# An antibody Fv against a DUF6630 family protein from Riemerella anatipestifer

Target sequence: MHNGLTFNSDWKVDYDDLSQFISEEIQQEFTIKDKEMWQIAEKIEKESDFTMLNIDTQMDSYSLFICEKSEKERILEIARKLDFPIEAHF

Starting Fv, numbered sequentially along each chain: VH: EVQLVESGGGLVQPGGSLRLSCAASGFNIRYFIMHWVRQAPGKGLEWVASILTKRGNTYYADSVKGRFTISADTSKNTAYLQMNSLRAEDTAVYYCARTPWFPGLKDYLLDYWGQGTLVTVSS VL: DIQMTQSPSSLSASVGDRVTITCRASQSISNYLAWYQQKPGKAPKLLIYSASKLESGVPSRFSGSRSGTDFTLTISSLQPEDFATYYCQQGGSLPLTFGQGTKVEIK

Predicted starting complex, target first:
């Protein structure tokens, strides 16, 4: 059972779908004009109280989710201790 | 700083009702799983209910199913437990607790708890 | 439902002692086991999650281990502030279930 959602895509991301996902997760309109994932993640942090993290699939794909910036370090700590491959830089 | 503060406990007669509140600060409950866990005087811990706050899914212990309702109001950052048809065996300290969630976390760990609120069901 | 059998129900120990508390799950729960400390009049506090992972801010004298469905909490050198009741909890499935508790008392 899971409280939240992931956005799953191969490396050919549909940026309209991603923009809708981000907007719903942060509960505000978010428009993507950048095509690099790191630029999108940086914009989320700059324009909101949220951050975007990736689950390393070990494939050419994304499994993205949104969390509050204030919880980022807690999530990364737990994931590291569990050897679960969440990355903040992707 | 993460804090959870329960309120709404008190003395109530069998068959009565109470609503407990769990006011959260330092995090947004929308992105967490919220739980109620109770402890009868001198006894151990018993899970009561959980809510997946963002999705709205709710889950209950068999002992309270049909009588208790867990809910959340994200605008007030507060979880609730509506307790109806109370019985003597519902007498306990009621704690709220949270589970941090991210994809792939399959463990319902309870990393922060409130101080608890006492519910006494007695004639 | 998954039952957690915790032992002993109580123990007496002196400061500096090595203390071991065990829980057995009625079926496999993988590593989804947490340990909590509760002092009188206070809420439980998370010590260990995922069987062996130390919560931030918890002293390193606390450790957890797993062998199959048997789980162990160890306090390597008991301190005065460690006199409390300890609970295990399986977190792999609902309903969440707790052991009955182990009260650690001063000898």
């Amino acid at each position: 059972m899971h409280n939240g959602l992931t956005f799953n895509s191969d490396w050919k991301v549909d940026y309209d779908d991603l923009s809708q996902f981000i907007s719903e997760e942060i509960q505000q309109e978010f428009t993507i004009k950048d095509k690099e994932m790191w630029q999108i993640a940086e914009k989320i942090e700059k324009e909101s109280d949220f951050t975007m993290l990736n689950i390393d699939t070990q494939m050419d794909s994304y499994s993205l989710f949104i969390c509050e910036k204030s919880e980022k370090e807690r999530i990364l700590e737990i994931a590291r201790k569990l050897d679960f491959p969440i990355e903040a830089h992707f | 700083e993460v804090q959870l503060v329960e309120s709404g406990g008190g003395l109530v007669q069998p068959g009565g009702s109470l609503r407990l509140s769990c006011a959260a600060s330092g995090f947004n409950i929308r992105y967490f799983i919220m739980h109620w866990v109770r402890q009868a005087p001198g006894k151990g811990l018993e899970w009561v209910a959980s809510i997946l706050t963002k999705r709205g899914n709710t889950y209950y212990a068999d002992s309270v199913k049909g009588r208790f309702t867990i809910s959340a109001d994200t605008s007030k950052n507060t979880a609730y437990l509506q307790m109806n048809s109370l019985r003597a065996e519902d007498t306990a300290v009621y704690y709220c607790a949270r589970t941090p969630w991210f994809p792939g976390l399959k463990d319902y760990l309870l990393d922060y708890w409130g101080q608890g609120t006492l519910v006494t069901v007695s004639s | 439902d998954i039952q957690m059998t915790q032992s002993p129900s109580s123990l007496s120990a002196s400061v500096g002692d090595r203390v071991t508390i065990t829980c057995r799950a009625s079926q496999s729960i993988s590593n989804y086991l947490a340990w909590y400390q509760q002092k009188p009049g206070k809420a439980p506090k998370l010590l260990i999650y995922s069987a062996s992972k130390l919560e931030s801010g918890v002293p390193s004298r606390f450790s957890g281990s797993r062998s199959g469905t048997d789980f162990t909490l160890t306090i390597s050198s008991l301190q005065p502030e460690d006199f409390a009741t300890y609970y295990c909890q399986q977190g792999g499935s609902l309903p969440l279930t707790f052991g009955q508790g182990t009260k650690v008392e001063i000898k």

All structures and changes in binding described here were predicted, not measured.

## CDR-H3 and its neighbors

Step 1, VH p.Pro103Asn, was strongly disfavored by the calculation. This CDR-H3 proline had rested against target Thr6, Ile55 and Phe65, whereas the variant could not be placed reliably. A flexible, polar residue probably suited this largely nonpolar patch less well than a rigid ring. The starting Fv remained the working design.

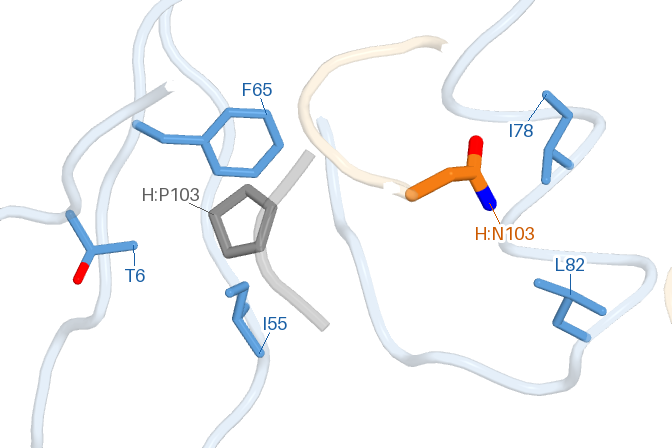
VH p.Pro103Asn laid onto the earlier pose near target Thr6, Ile55 and Phe65, with the old side chain gray, the new one orange and target residues blue. Dashes in these pictures mark polar contacts in a single prediction; the text goes by what most predictions agree on, which may be fewer bonds.

Step 2, VH p.Phe32Leu/p.Leu105Phe, came out ahead in the prediction and became the working design. In CDR-H1, Leu32 preserved the backbone hydrogen bond to target Asn3 and the packing against Glu71. In CDR-H3, Leu105 had only grazed the target, but Phe105 lay against target Ile78 and Leu82. The added hydrophobic contact was a plausible cause, although neither mutation was tested alone.

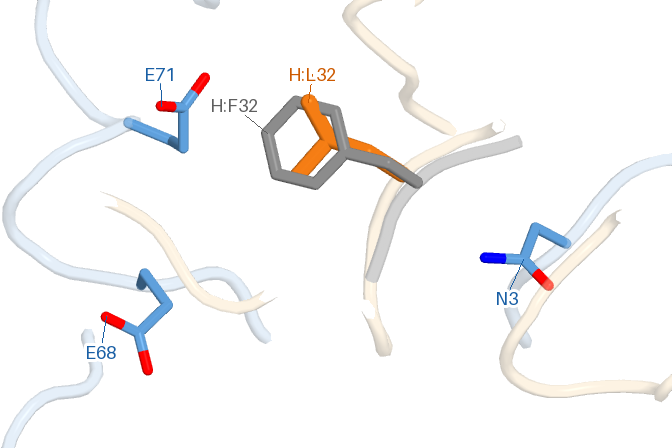
VH p.Phe32Leu beside target Asn3, Glu68 and Glu71.

Step 3, VH p.Thr53Leu/VL p.Tyr49His, gave a poorer predicted binder and was dropped. Thr53 in CDR-H2 had made only slight contact with target Asn3, while the framework residue Tyr49 had covered target Ile78. No dependable complex emerged. The smaller, more polar histidine may have covered Ile78 less well, but either mutation could have been responsible.

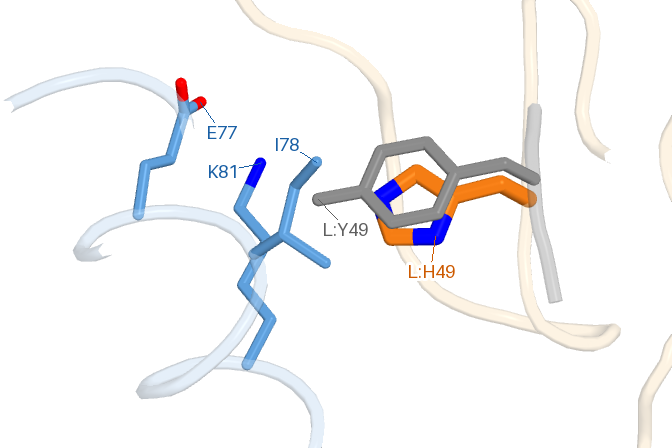
VL p.Tyr49His near target Glu77, Ile78 and Lys81.

Step 4, VH p.Phe102Leu/VL p.Ser50Val, produced a large predicted loss and was discarded. Phe102 in CDR-H3 had occupied a hydrophobic pocket of target Phe65, Ile75, Ile78, Ala79, Phe84 and Ile86; Ser50 in CDR-L2 had merely brushed Leu82. The variant's position was uncertain. Leucine might have underfilled the pocket, though the valine could also have contributed.

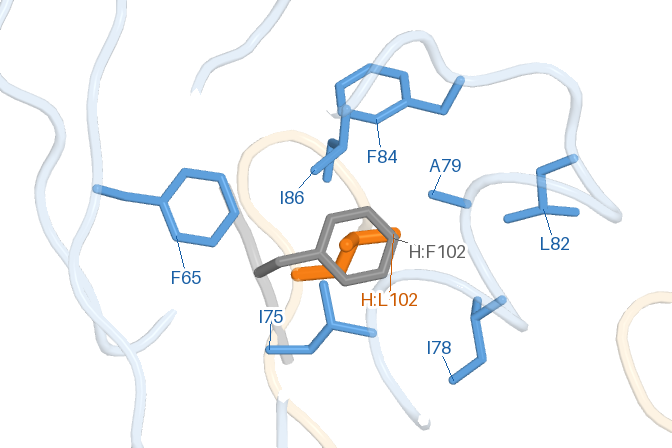
VH p.Phe102Leu among target Phe65, Ile75, Ile78, Ala79, Phe84 and Ile86.

## Around the target's N terminus and Leu82

Step 5, VH p.Lys54Arg, left predicted binding essentially unchanged and was not retained. Like lysine, the arginine in CDR-H2 formed a salt bridge with target Glu25 and met Asn3 through packing and a backbone hydrogen bond. Either long cation apparently served.

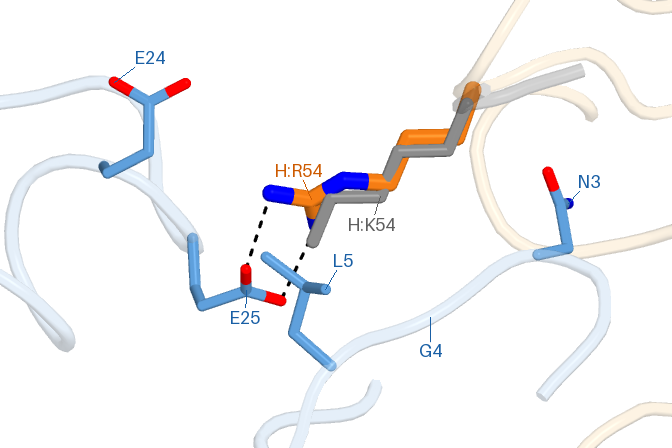
VH p.Lys54Arg beside target Asn3, Glu24 and Glu25.

Step 6, VL p.Ser50Arg, fell far behind in the prediction and was set aside. Serine had scarcely reached target Leu82, yet replacing it left no credible binding arrangement. There may have been too little room for a larger side chain, and nearby target Lys81 might also have repelled arginine.

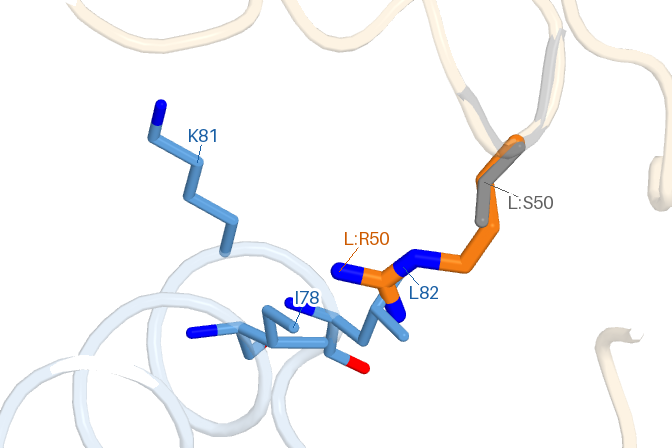
VL p.Ser50Arg laid onto the earlier pose near target Ile78, Lys81 and Leu82.

Step 7, VH p.Trp101Pro, was expected to be a much weaker binder and was not kept. The CDR-H3 tryptophan had lain along target His2, Asn3 and Gly4, and the variant had no well-defined placement. Proline removed that broad aromatic surface and may also have distorted the loop.

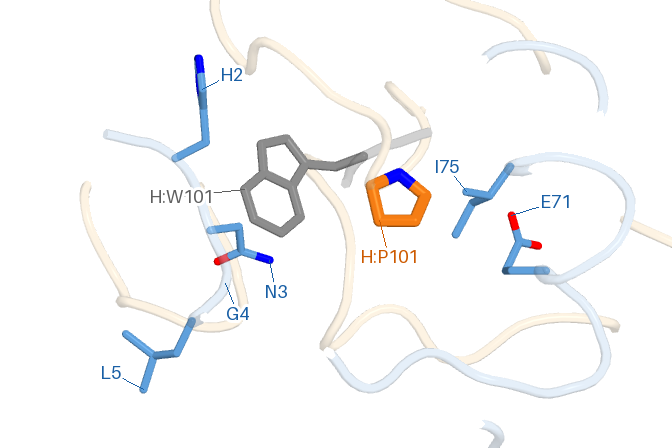
VH p.Trp101Pro laid onto the earlier pose near target His2, Asn3 and Gly4.

Step 8, VH p.Arg55Pro, was favored by the calculation and carried forward. The CDR-H2 arginine had hydrogen-bonded to the backbone of target His2 and leaned on Asn3. Proline made no persistent contact, and several interactions elsewhere disappeared, so the contacts did not explain the gain. A shorter, uncharged residue may simply have suited the loop.

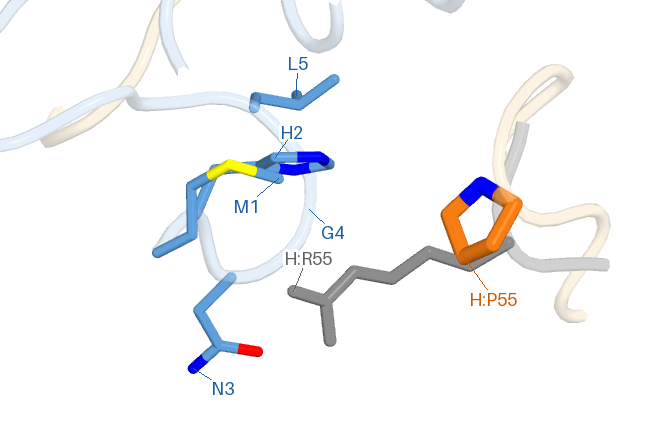
VH p.Arg55Pro beside target His2, Asn3 and Gly4.

## CDR-H1 and CDR-H2

Step 9, VH p.Asn28Gly, yielded a better predicted binder, which became the working design. Asn28 in CDR-H1 had pressed against target Glu68, whereas glycine only skimmed Glu68 and Ser70. Meanwhile, VH Tyr31 gained contact with target Cys67, and VH Pro103 with target Ile55. Removing the side chain perhaps let the loops settle more closely.

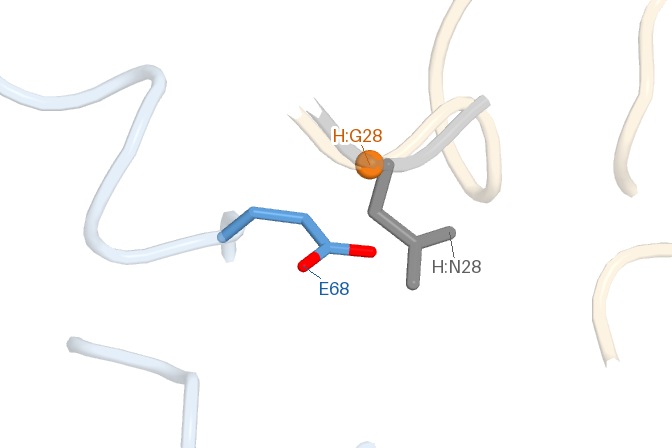
VH p.Asn28Gly beside target Glu68.

Step 10, VH p.Phe27Trp, came out about level in the prediction and was not adopted. Both aromatic residues at this CDR-H1 position made only glancing contact with target Ser70 and Glu71. The larger ring seemed to find no additional surface to cover.

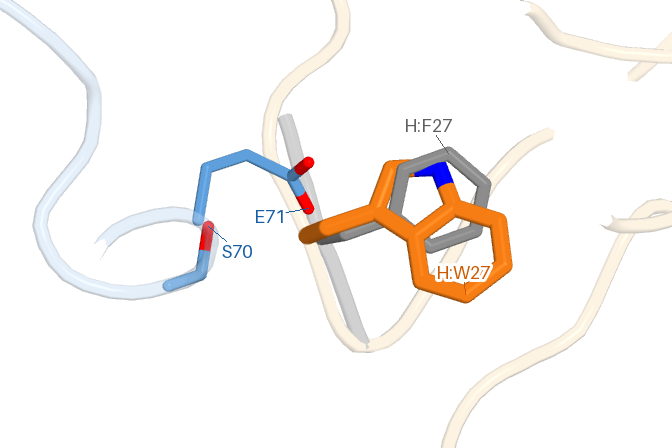
VH p.Phe27Trp near target Ser70 and Glu71.

Step 11, VH p.Lys54Arg/p.Pro55Thr/p.Asn57Thr, brought a predicted gain, and all three CDR-H2 mutations were kept. Arg54 retained the salt bridge to target Glu25 and the backbone hydrogen bond to Asn3, and added packing against Asn3. Pro55 had by then come to rest on Asn3; Thr55 did likewise and added a backbone hydrogen bond. Neither residue at position 57 made lasting contact.

VH Thr53 also gained a backbone hydrogen bond to target Asn3, and VH Trp101 bonded to the backbone of target Met1. A fuller network around the N terminus may have explained the gain. The arginine had been neutral alone in step 5, and no single mutation could be credited.

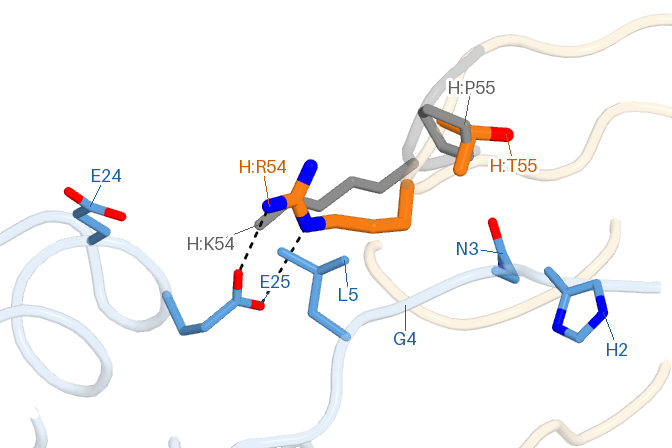
VH p.Lys54Arg/p.Pro55Thr beside target His2, Asn3 and Glu25.

## VL and the target helix

Step 12, VL p.Tyr49Glu, was heavily disfavored by the calculation and was dropped. Glutamate formed salt bridges with target Arg74 and Lys81 but gave up tyrosine's packing on Ile78. VH Gly28, Tyr31 and Leu32 also lost backbone hydrogen bonds to the target. The new charge pairs apparently could not replace aromatic cover for Ile78, a reading consistent with the histidine in step 3.

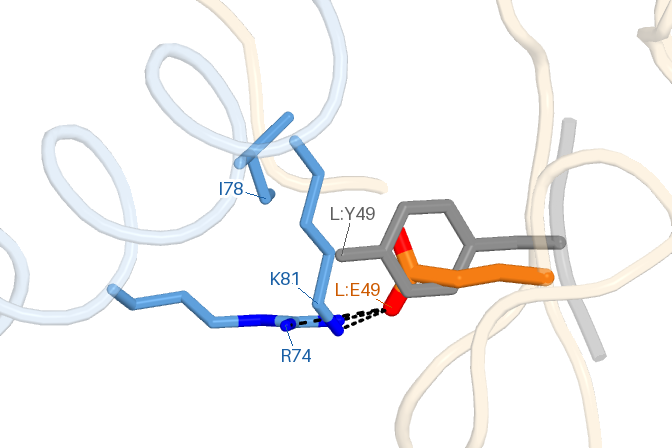
VL p.Tyr49Glu beside target Arg74, Ile78 and Lys81.

Step 13, VL p.Ser50Glu/p.Glu55Trp, gave a far poorer predicted binder and was discarded. Glu55 in CDR-L2 had paired with target Arg74, despite lying near the like charge of Glu77, and Ser50 had lightly touched Leu82. The variant could not be positioned with confidence. Losing the salt bridge, crowding position 50, or both could have been responsible.

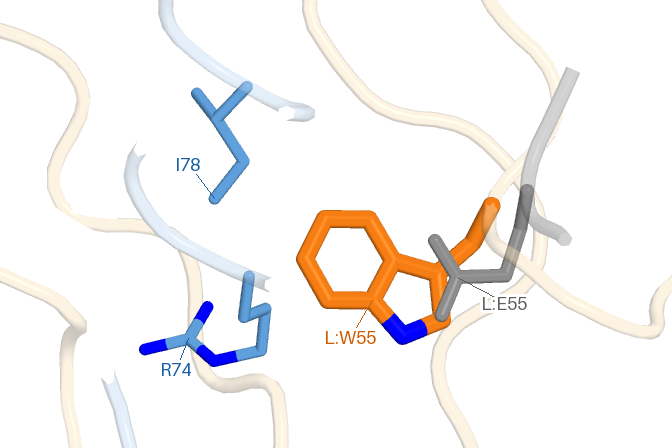
VL p.Glu55Trp near target Arg74 and Ile78.

Step 14, VL p.Ser56Asn, made no appreciable difference to predicted binding, so the working design stood. Both small polar residues stayed at the CDR-L2 fringe, hardly reaching target Glu77 and Lys81. The position appeared to contribute little.

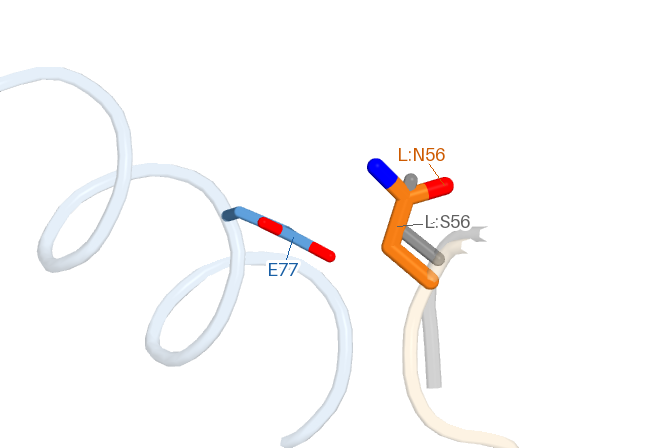
VL p.Ser56Asn near target Glu77.

## CDR-H1 near target Glu68 and Glu71

Step 15, VH p.Leu32Gln, caused a large predicted loss and was not retained. Leucine had packed against target Glu71 and made a backbone hydrogen bond to Asn3; glutamine lost the bond and only grazed Glu71. VH Arg30 also lost its contacts with target Glu25, Phe50 and Glu68. Since phenylalanine had made the same contacts as leucine, a nonpolar side chain here probably helped to position the loop.

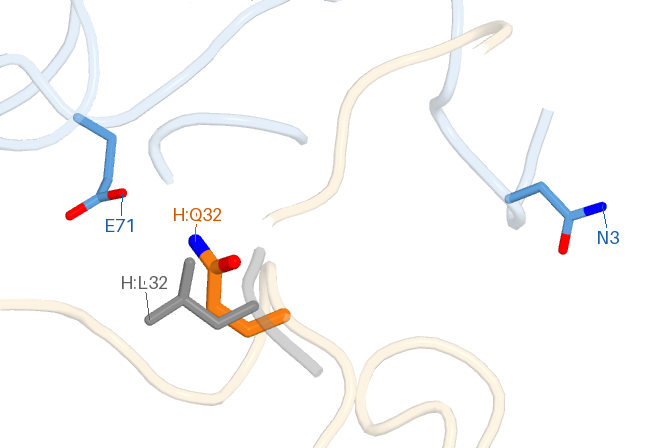
VH p.Leu32Gln beside target Asn3 and Glu71.

Step 16, VH p.Gly28Phe, came out far behind in the prediction and was set aside. Glycine had by then formed backbone hydrogen bonds to target Glu68 and Ser70. Phenylalanine kept the former and packed against target Phe50 and Glu68, but the Ser70 bond vanished, as did VH Arg30's contacts with target Glu25, Phe50 and Glu68. The ring seemed to displace its neighbor, which fitted the earlier preference for glycine over asparagine.

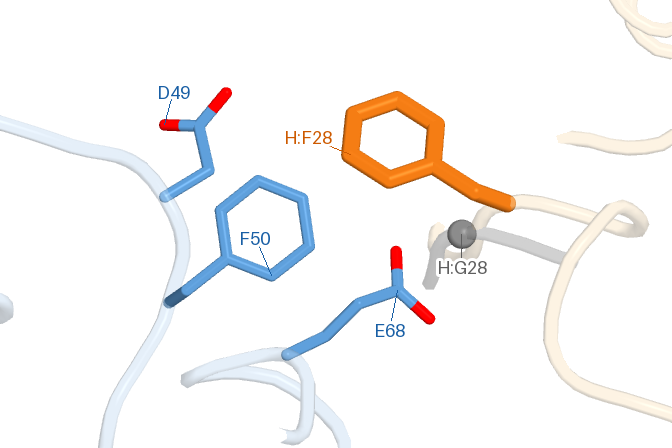
VH p.Gly28Phe near target Asp49, Phe50 and Glu68.

## The interface as a whole

The best design came from step 11 and carried VH p.Asn28Gly/p.Phe32Leu/p.Lys54Arg/p.Arg55Thr/p.Asn57Thr/p.Leu105Phe, with VL unchanged. It was expected to be a much stronger binder than the starting Fv, and its interface was modelled with confidence.

Final Fv: VH: EVQLVESGGGLVQPGGSLRLSCAASGFGIRYLIMHWVRQAPGKGLEWVASILTRTGTTYYADSVKGRFTISADTSKNTAYLQMNSLRAEDTAVYYCARTPWFPGFKDYLLDYWGQGTLVTVSS VL: DIQMTQSPSSLSASVGDRVTITCRASQSISNYLAWYQQKPGKAPKLLIYSASKLESGVPSRFSGSRSGTDFTLTISSLQPEDFATYYCQQGGSLPLTFGQGTKVEIK

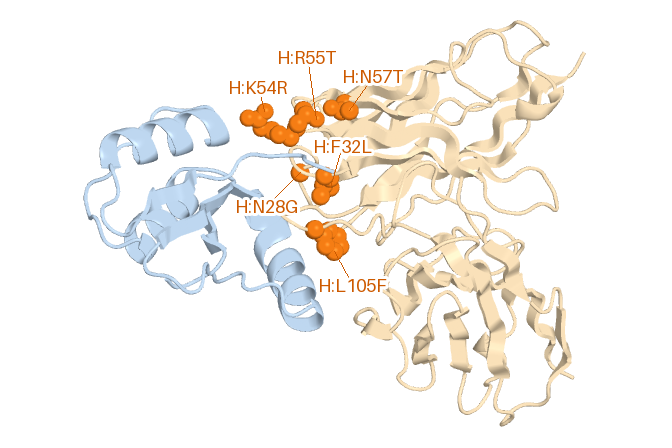
The final complex, with the target pale blue, the Fv pale orange and side chains that differ from the start as orange spheres.

The predictions favored hydrophobic cover for the target's pocket and adjoining helix. VH Phe102 filled the pocket, rigid VH Pro103 lay beside it, and the rings of VH Phe105 and VL Tyr49 covered target Ile78. Support for Phe102 and Phe105 came from their contacts and from paired mutations only.

At the target's N terminus, the favored designs offered the broad ring of VH Trp101 and backbone hydrogen bonds to Asn3, with a compact, uncharged residue at VH 55. CDR-H1 did best with glycine at VH 28 and a nonpolar residue at VH 32. Salt bridges flanked these contacts: lysine or arginine at VH 54 met target Glu25, VH Arg98 met target Glu71, and VH Asp111 and VL Glu55 met target Arg74.

The calculations argued against bulk at VH 28, polar replacements at VH 32 or 103, proline at VH 101, and trading the ring of VL Tyr49 for a charge. They also favored leaving VL Ser50 small, since every variant that enlarged it fell far behind, although only arginine was tested alone.